Shaping a minibinder against a killer toxin Kp4 domain

The binder covers a surface of loops and strand edges on a killer toxin Kp4 domain-containing protein from Hypocreales, where exposed aromatic rings lie among polar side chains. It is a 66-residue minibinder that meets this surface with its second and third helices and the loops that follow them. All effects on binding are estimated from modeled structures, and none has been tested by experiment.

Target sequence: MKYSVILSFGSLAATTSALGINCRGSFACGGGSGNLINLKSIVDNIQPRDRFYPAQQQIACTGDTCAFFQNGASGTAEQVSADLQALLDHGCKKCGSVPTQPGNNVADGQLTVNYVSHPNCQGAC

Starting binder: GPADRKPSREAKDAFARLLRTETDTDKVTNAMYAFFDGVEEFSDEEKALDRAYARRQRALGFWGFQ

Here is the predicted structure of the unmutated complex.
Amino acid sequence: MKYSVILSFGSLAATTSALGINCRGSFACGGGSGNLINLKSIVDNIQPRDRFYPAQQQIACTGDTCAFFQNGASGTAEQVSADLQALLDHGCKKCGSVPTQPGNNVADGQLTVNYVSHPNCQGAC
Amino acid sequence: GPADRKPSREAKDAFARLLRTETDTDKVTNAMYAFFDGVEEFSDEEKALDRAYARRQRALGFWGFQ
Repeated sequence: MKYSVILSFGSLAATTSALGINCRGSFACGGGSGNLINLKSIVDNIQPRDRFYPAQQQIACTGDTCAFFQNGASGTAEQVSADLQALLDHGCKKCGSVPTQPGNNVADGQLTVNYVSHPNCQGAC
Repeated sequence: GPADRKPSREAKDAFARLLRTETDTDKVTNAMYAFFDGVEEFSDEEKALDRAYARRQRALGFWGFQ
């Protein structure tokens, strides 16, 4: 067997950056600012529960960590509470993103928790 | 080998160019995910690119940063 030629071909032809539920974020997420448990507590207390959040709007912040929708997603405070719980159940501590559509792909819409340079609020925005 | 991927010089330069030229905030987000995939311990340059990502999103009107 010529051995080596075959292996150079295979699995590196990935043409998409499909990413599902994850705990990724800025290096600043580990900097001691807010965490997911605090954000969940804040969002669980937002009233009314059907208060609507468009994409890219800060929903809640603790320290320099905020929750917001990306990739075209939007939703209610109740949906954000469920998404934050999904991140906690996934084992995330500080930052992460959860897909909002079936198919487990953040590119189709996501609720994100990440570092922001200019939080609009502390608590519910 | 270890899981901690280090982006090549070519990848760093391409990502920096994208941050200067791409105007679609969703494409910028998805490029960031691709660039940092498997990066666990950020070098100084990777930290700088992470900050540049945040600045670009703010400049493009990602009003999550308002």

At the start, binder helix 2 runs past target Q56, Q70, N71 and R24, helix 3 lies against target S26 and F27, and the final loop covers target F68. Each candidate is compared with the reference, the best design so far.

The first candidate combines A54→H in helix 3 with F62→L in the final loop and is predicted to strengthen binding. A54 has no steady contact, whereas histidine reaches target S26 and Y115 and hydrogen-bonds to the Y115 backbone. Leucine keeps the phenylalanine's contacts with target Q56, F68 and Q70. The added reach of histidine is the likelier source of the gain, though this comparison cannot separate the two. The candidate becomes the reference.

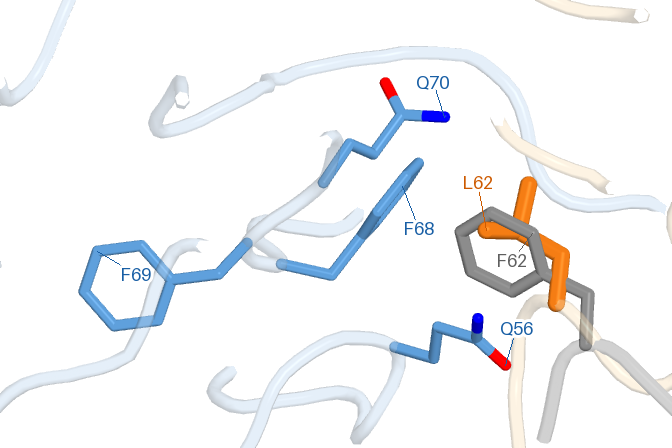
F62→L beside target Q56, F68, F69 and Q70, with the old side chain gray, the new one orange and target residues blue. Only one of the repeated predictions is pictured each time, with dashes for its possible hydrogen bonds; the text follows the consensus of the predictions, so the two can differ.

With N30→S and Y33→H in helix 2 and F65→H in the final loop, predicted binding is much weaker. The shorter serine loses the hydrogen bond to target N71. H33 keeps target L19 and a backbone bond to R24, but gives up tyrosine's packing on R24, V106 and Q110 and its bonds to S97 and Q110. Position 65 loses only a glancing contact. The losses along helix 2 probably matter most, and the reference stays.

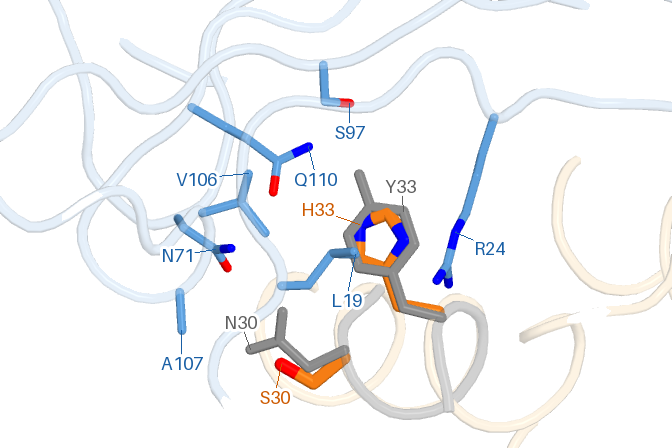
Y33→H and N30→S with target L19, R24, N71, S97, V106, A107 and Q110.

Pairing A11→P in helix 1 with Y33→W is predicted to impair binding severely. No reliable binding arrangement emerges. A11 lies away from the interface, but proline can disrupt a helix, and tryptophan may be too bulky for the site by target L19 and R24. Either could be responsible, and neither is kept.

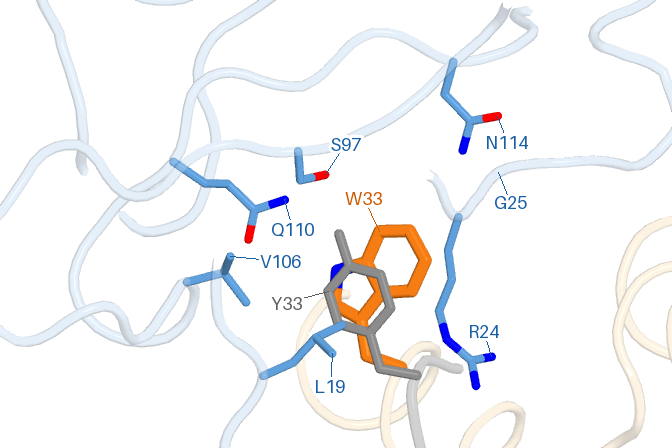
Y33→W with target L19, R24, G25, S97, V106, Q110 and N114.

A31→L in helix 2, together with L62→Y, leaves predicted binding about the same. L31 only grazes target F9. Tyrosine gains a hydrogen bond to target Q70 but loses contact with F68, while the binder shifts and its W63 leaves target Q58. Gains and losses may cancel, and the reference is unchanged.

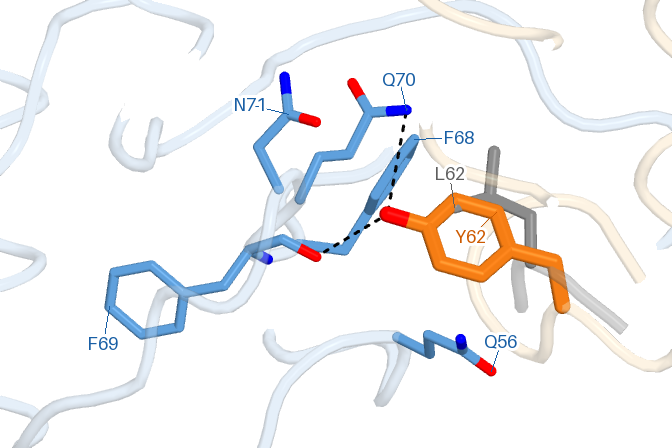
L62→Y with target Q56, F68, F69, Q70 and N71.

The reversion L62→F is predicted to improve binding. Both side chains touch target Q56, F68 and Q70, so the contacts alone do not explain the gain; a flat, nonpolar ring may simply fit against F68 better. This new reference differs from the start only by A54→H, which now earns the credit for the first improvement.

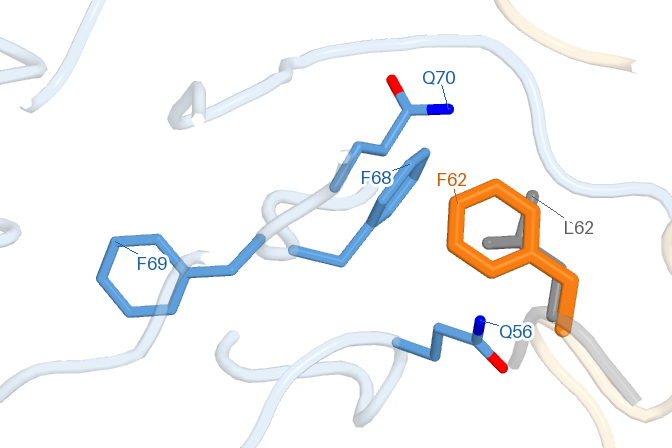
L62→F with target Q56, F68, F69 and Q70.

N30→E alone is predicted to weaken binding sharply. The helix 2 asparagine hydrogen-bonds to target N71, and with glutamate the complex cannot be placed with confidence. Glutamate is longer, charged and unable to donate a hydrogen bond. Taken with the serine candidate, this suggests that the site needs both the length and the neutral amide of N30, which is retained.

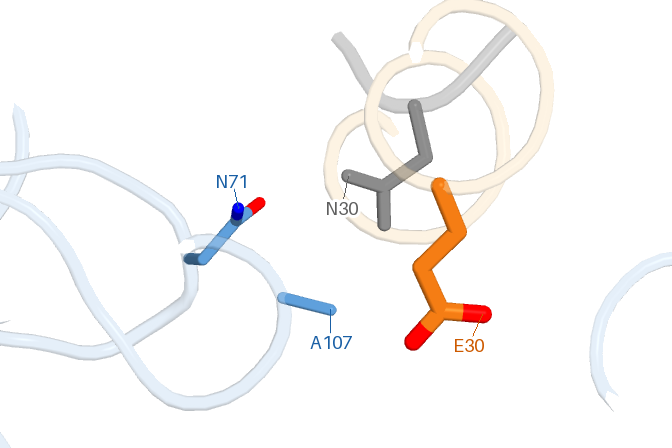
N30→E with target N71 and A107.

Predicted binding is weaker with M32→F, also in helix 2. Methionine only brushes target R24, while phenylalanine rests on target G25. Binder T29 and Y53 gain contacts with target Q70, but the neighboring Y33 loses its hold on target S97, V106 and Q110. The rigid ring may alter how the helix sits, so methionine stays.

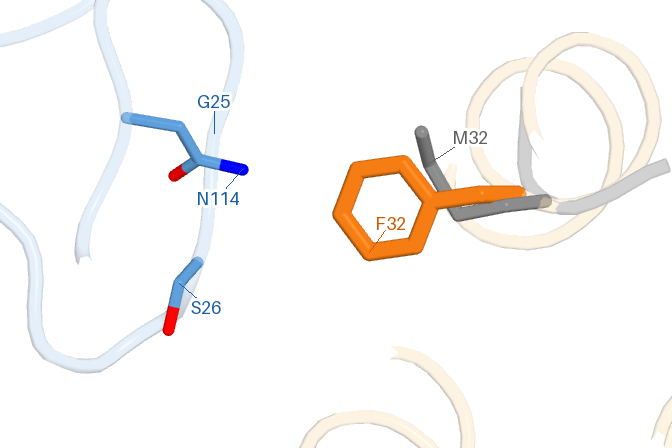
M32→F with target G25, S26 and N114.

The next candidate carries T25→Y and T29→K in helix 2 and F42→Y in the loop after it, and is predicted to impair binding greatly. In the reference, the threonines hydrogen-bond to target Q56 and Q70, and F42 lies against target F27. The candidate has no dependable docked position, so the harm cannot be traced to one mutation. It is discarded.

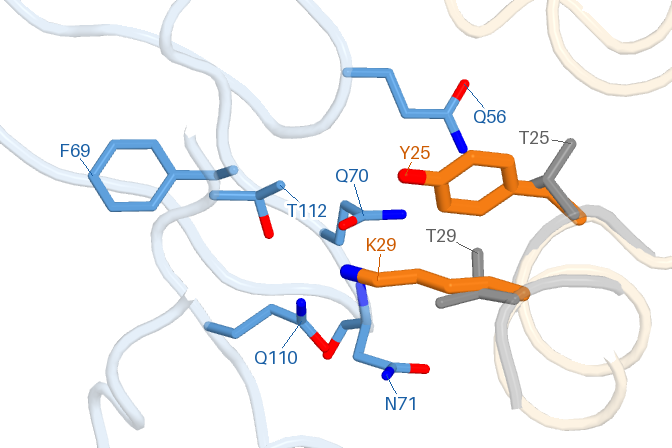
T29→K and T25→Y, laid onto the earlier design's pose, with target Q56, F69, Q70, N71, Q110 and T112.

F42→I is predicted to weaken binding. Isoleucine still touches target F27, so no lost contact accounts for the result. A branched aliphatic group probably covers that exposed ring less well than another aromatic ring does. F42 remains.

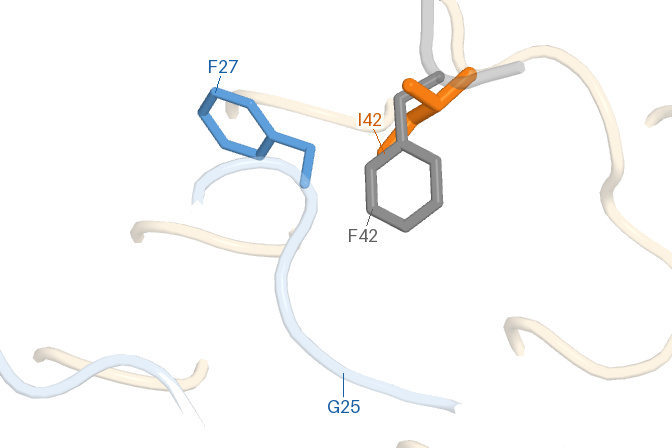
F42→I with target G25 and F27.

When D26→I in helix 2 accompanies F62→D, predicted binding is far weaker. Isoleucine still lies against target N71 but cannot make aspartate's hydrogen bond to its backbone. D62 touches only target Q56, abandoning F68 and Q70. Binder R58 trades target H118 for S117, and W63 gains a backbone bond to target Q56. Replacing the ring beside F68 with a small charged group is a plausible cause, though not an isolated one. Both mutations are dropped.

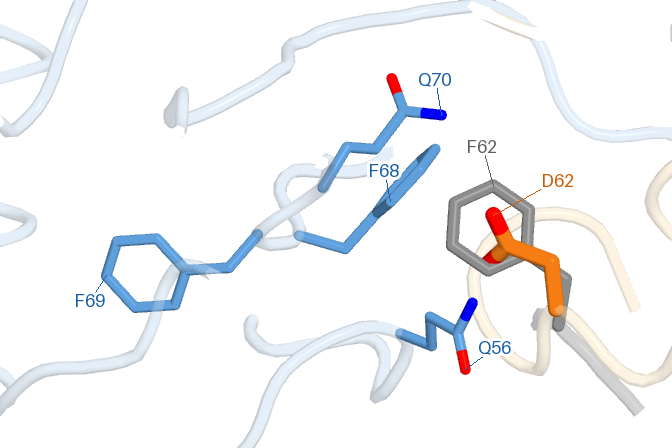
F62→D with target Q56, F68, F69 and Q70.

D50→F in helix 3 is predicted to impair binding drastically. Aspartate hydrogen-bonds to target S26 and fits against S26 and F27; with phenylalanine, no convincing complex forms in the model. Although F27 might seem to invite another ring, this spot appears to need a small polar group. D50 is kept.

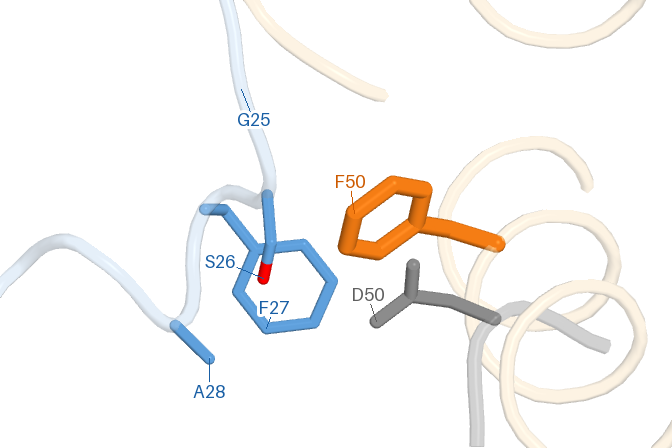
D50→F with target G25, S26, F27 and A28.

Y33→N, K47→A in helix 3 and F62→Y together are predicted to weaken binding greatly. N33 retains only target L19, while A47 still touches target F27. Y62 bonds to the backbone of target F69 but again loses F68. Binder D50 and Y53 gain hydrogen bonds as T25 and D26 lose theirs. The reduced packing at position 33 may contribute, and the reference stands.

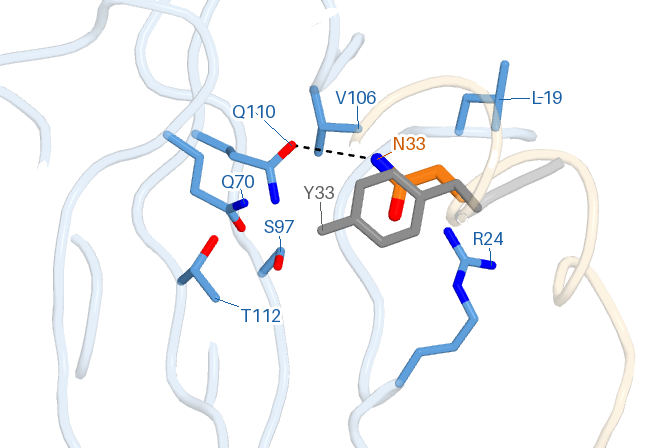
Y33→N with target L19, R24, Q70, S97, V106, Q110 and T112.

T25→Y on its own is predicted to strengthen binding. Threonine offers a hydrogen bond to target Q56, whereas tyrosine lies against both Q56 and Q70 and bonds to Q70. Binder F62 loses its contact with Q70, but the broad new ring apparently more than compensates. The earlier candidate containing Y25 therefore probably suffered from K29, Y42 or the combination. Y25 enters the reference.

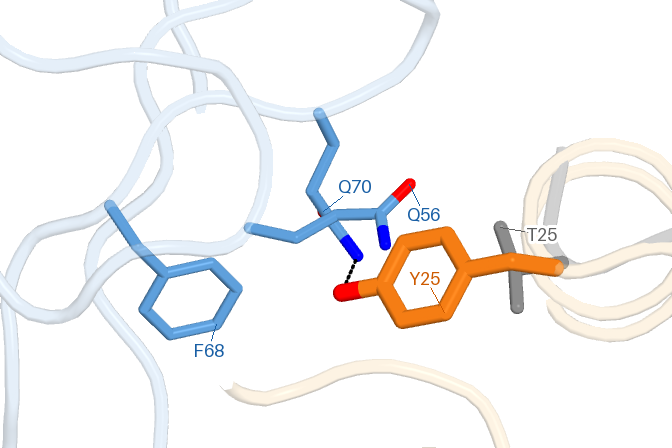
T25→Y with target Q56, F68 and Q70.

Combining Y33→L with W63→K and G64→A in the final loop is predicted to improve binding. Leucine keeps the packing on target L19 and R24 and the backbone bond to R24, while giving up S97, V106 and Q110. Tyrosine's hydrogen bonds are thus dispensable in this setting. Position 63 moves from target Q57 to Q56, which it binds through its backbone. A64, unlike the glycine in the reference, makes steady backbone bonds to target Q56 and Q58 and touches F68.

The binder also shifts. Its Y25 switches its hydrogen bond from target Q70 to Q56, D37 settles against target R24, and R58 bonds to target S117, while H54 loses target S26 and its bond to Y115. A better seated final loop may explain the gain, but no mutation is tested alone. All three pass into the reference.

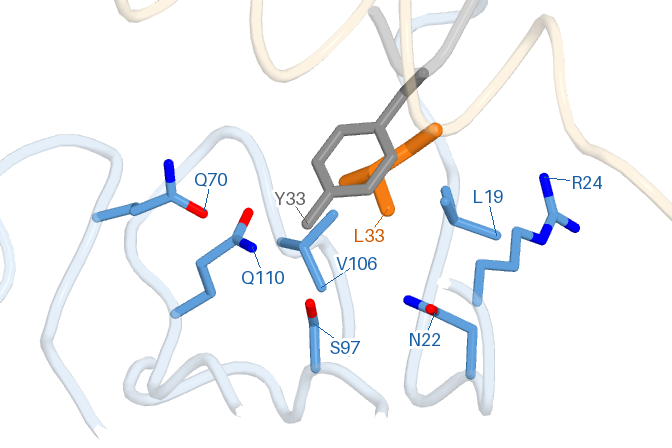
Y33→L with target L19, N22, R24, Q70, S97, V106 and Q110.

Predicted binding is much weaker with Q66→R at the binder's C-terminus. The backbone bond to target H118 disappears, and arginine comes within range of the like charge of target R51. The binder shifts: Y25 and H54 revert to their earlier contacts, while L33 and D37 lose their packing on target R24. Charge repulsion may drive this rearrangement, and Q66 stays.

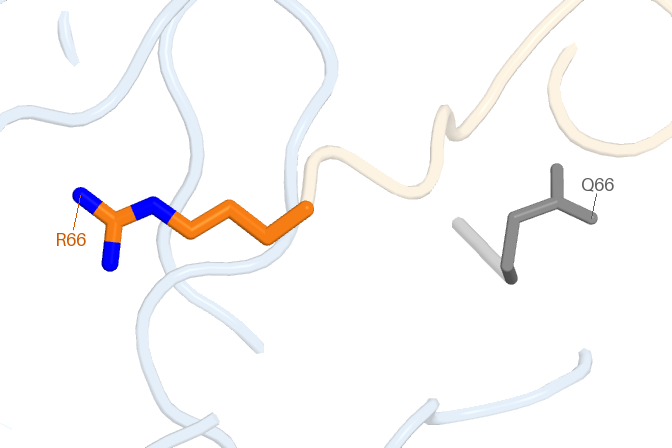
Q66→R, with the old binder laid onto the new pose and no target residue near enough to be drawn.

T29→A, H54→L and F62→D together are predicted to impair binding severely. They remove a hydroxyl that bonds to target Q70, a ring against target Y115 and the ring beside target F68. The model gives no trustworthy arrangement, so their separate costs are unknown, and none is adopted.

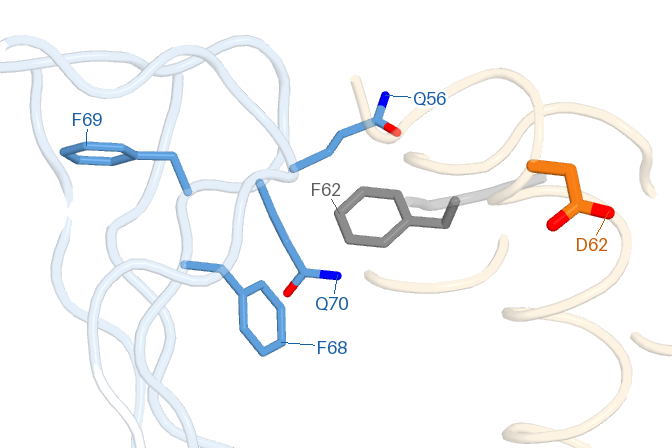
F62→D, laid onto the earlier design's pose, with target Q56, F68, F69 and Q70.

The best design overall carries T25→Y, Y33→L, A54→H, W63→K and G64→A. Its predicted binding is far stronger than that of the start, and its interface is modeled with confidence.

Final binder: GPADRKPSREAKDAFARLLRTETDYDKVTNAMLAFFDGVEEFSDEEKALDRAYHRRQRALGFKAFQ

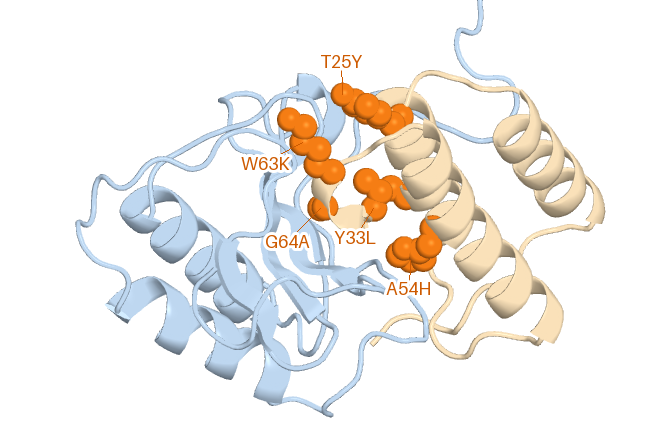
The final complex, with the target pale blue, the binder pale orange and side chains that differ from the start as orange spheres.

For this target, the predictions favor rings at binder positions 25, 42, 54 and 62: tyrosine against target Q56, phenylalanine against target F27, histidine against target Y115 and phenylalanine against target F68. They favor compact polar side chains between these, especially N30 for target N71 and D50 for target S26, with T29 meeting target Q70. Target R24 is held by a salt bridge from binder D37 and by packing from position 33, where tyrosine serves and leucine works alongside K63 and A64. Those loop residues present their backbone to target Q56 and Q58.

The predictions argue against glutamate at binder position 30, phenylalanine at 32 or 50, isoleucine at 42 and arginine at 66. Aspartate at 62 and histidine, asparagine or tryptophan at 33 also look unfavorable, though they appear only in combination with other mutations.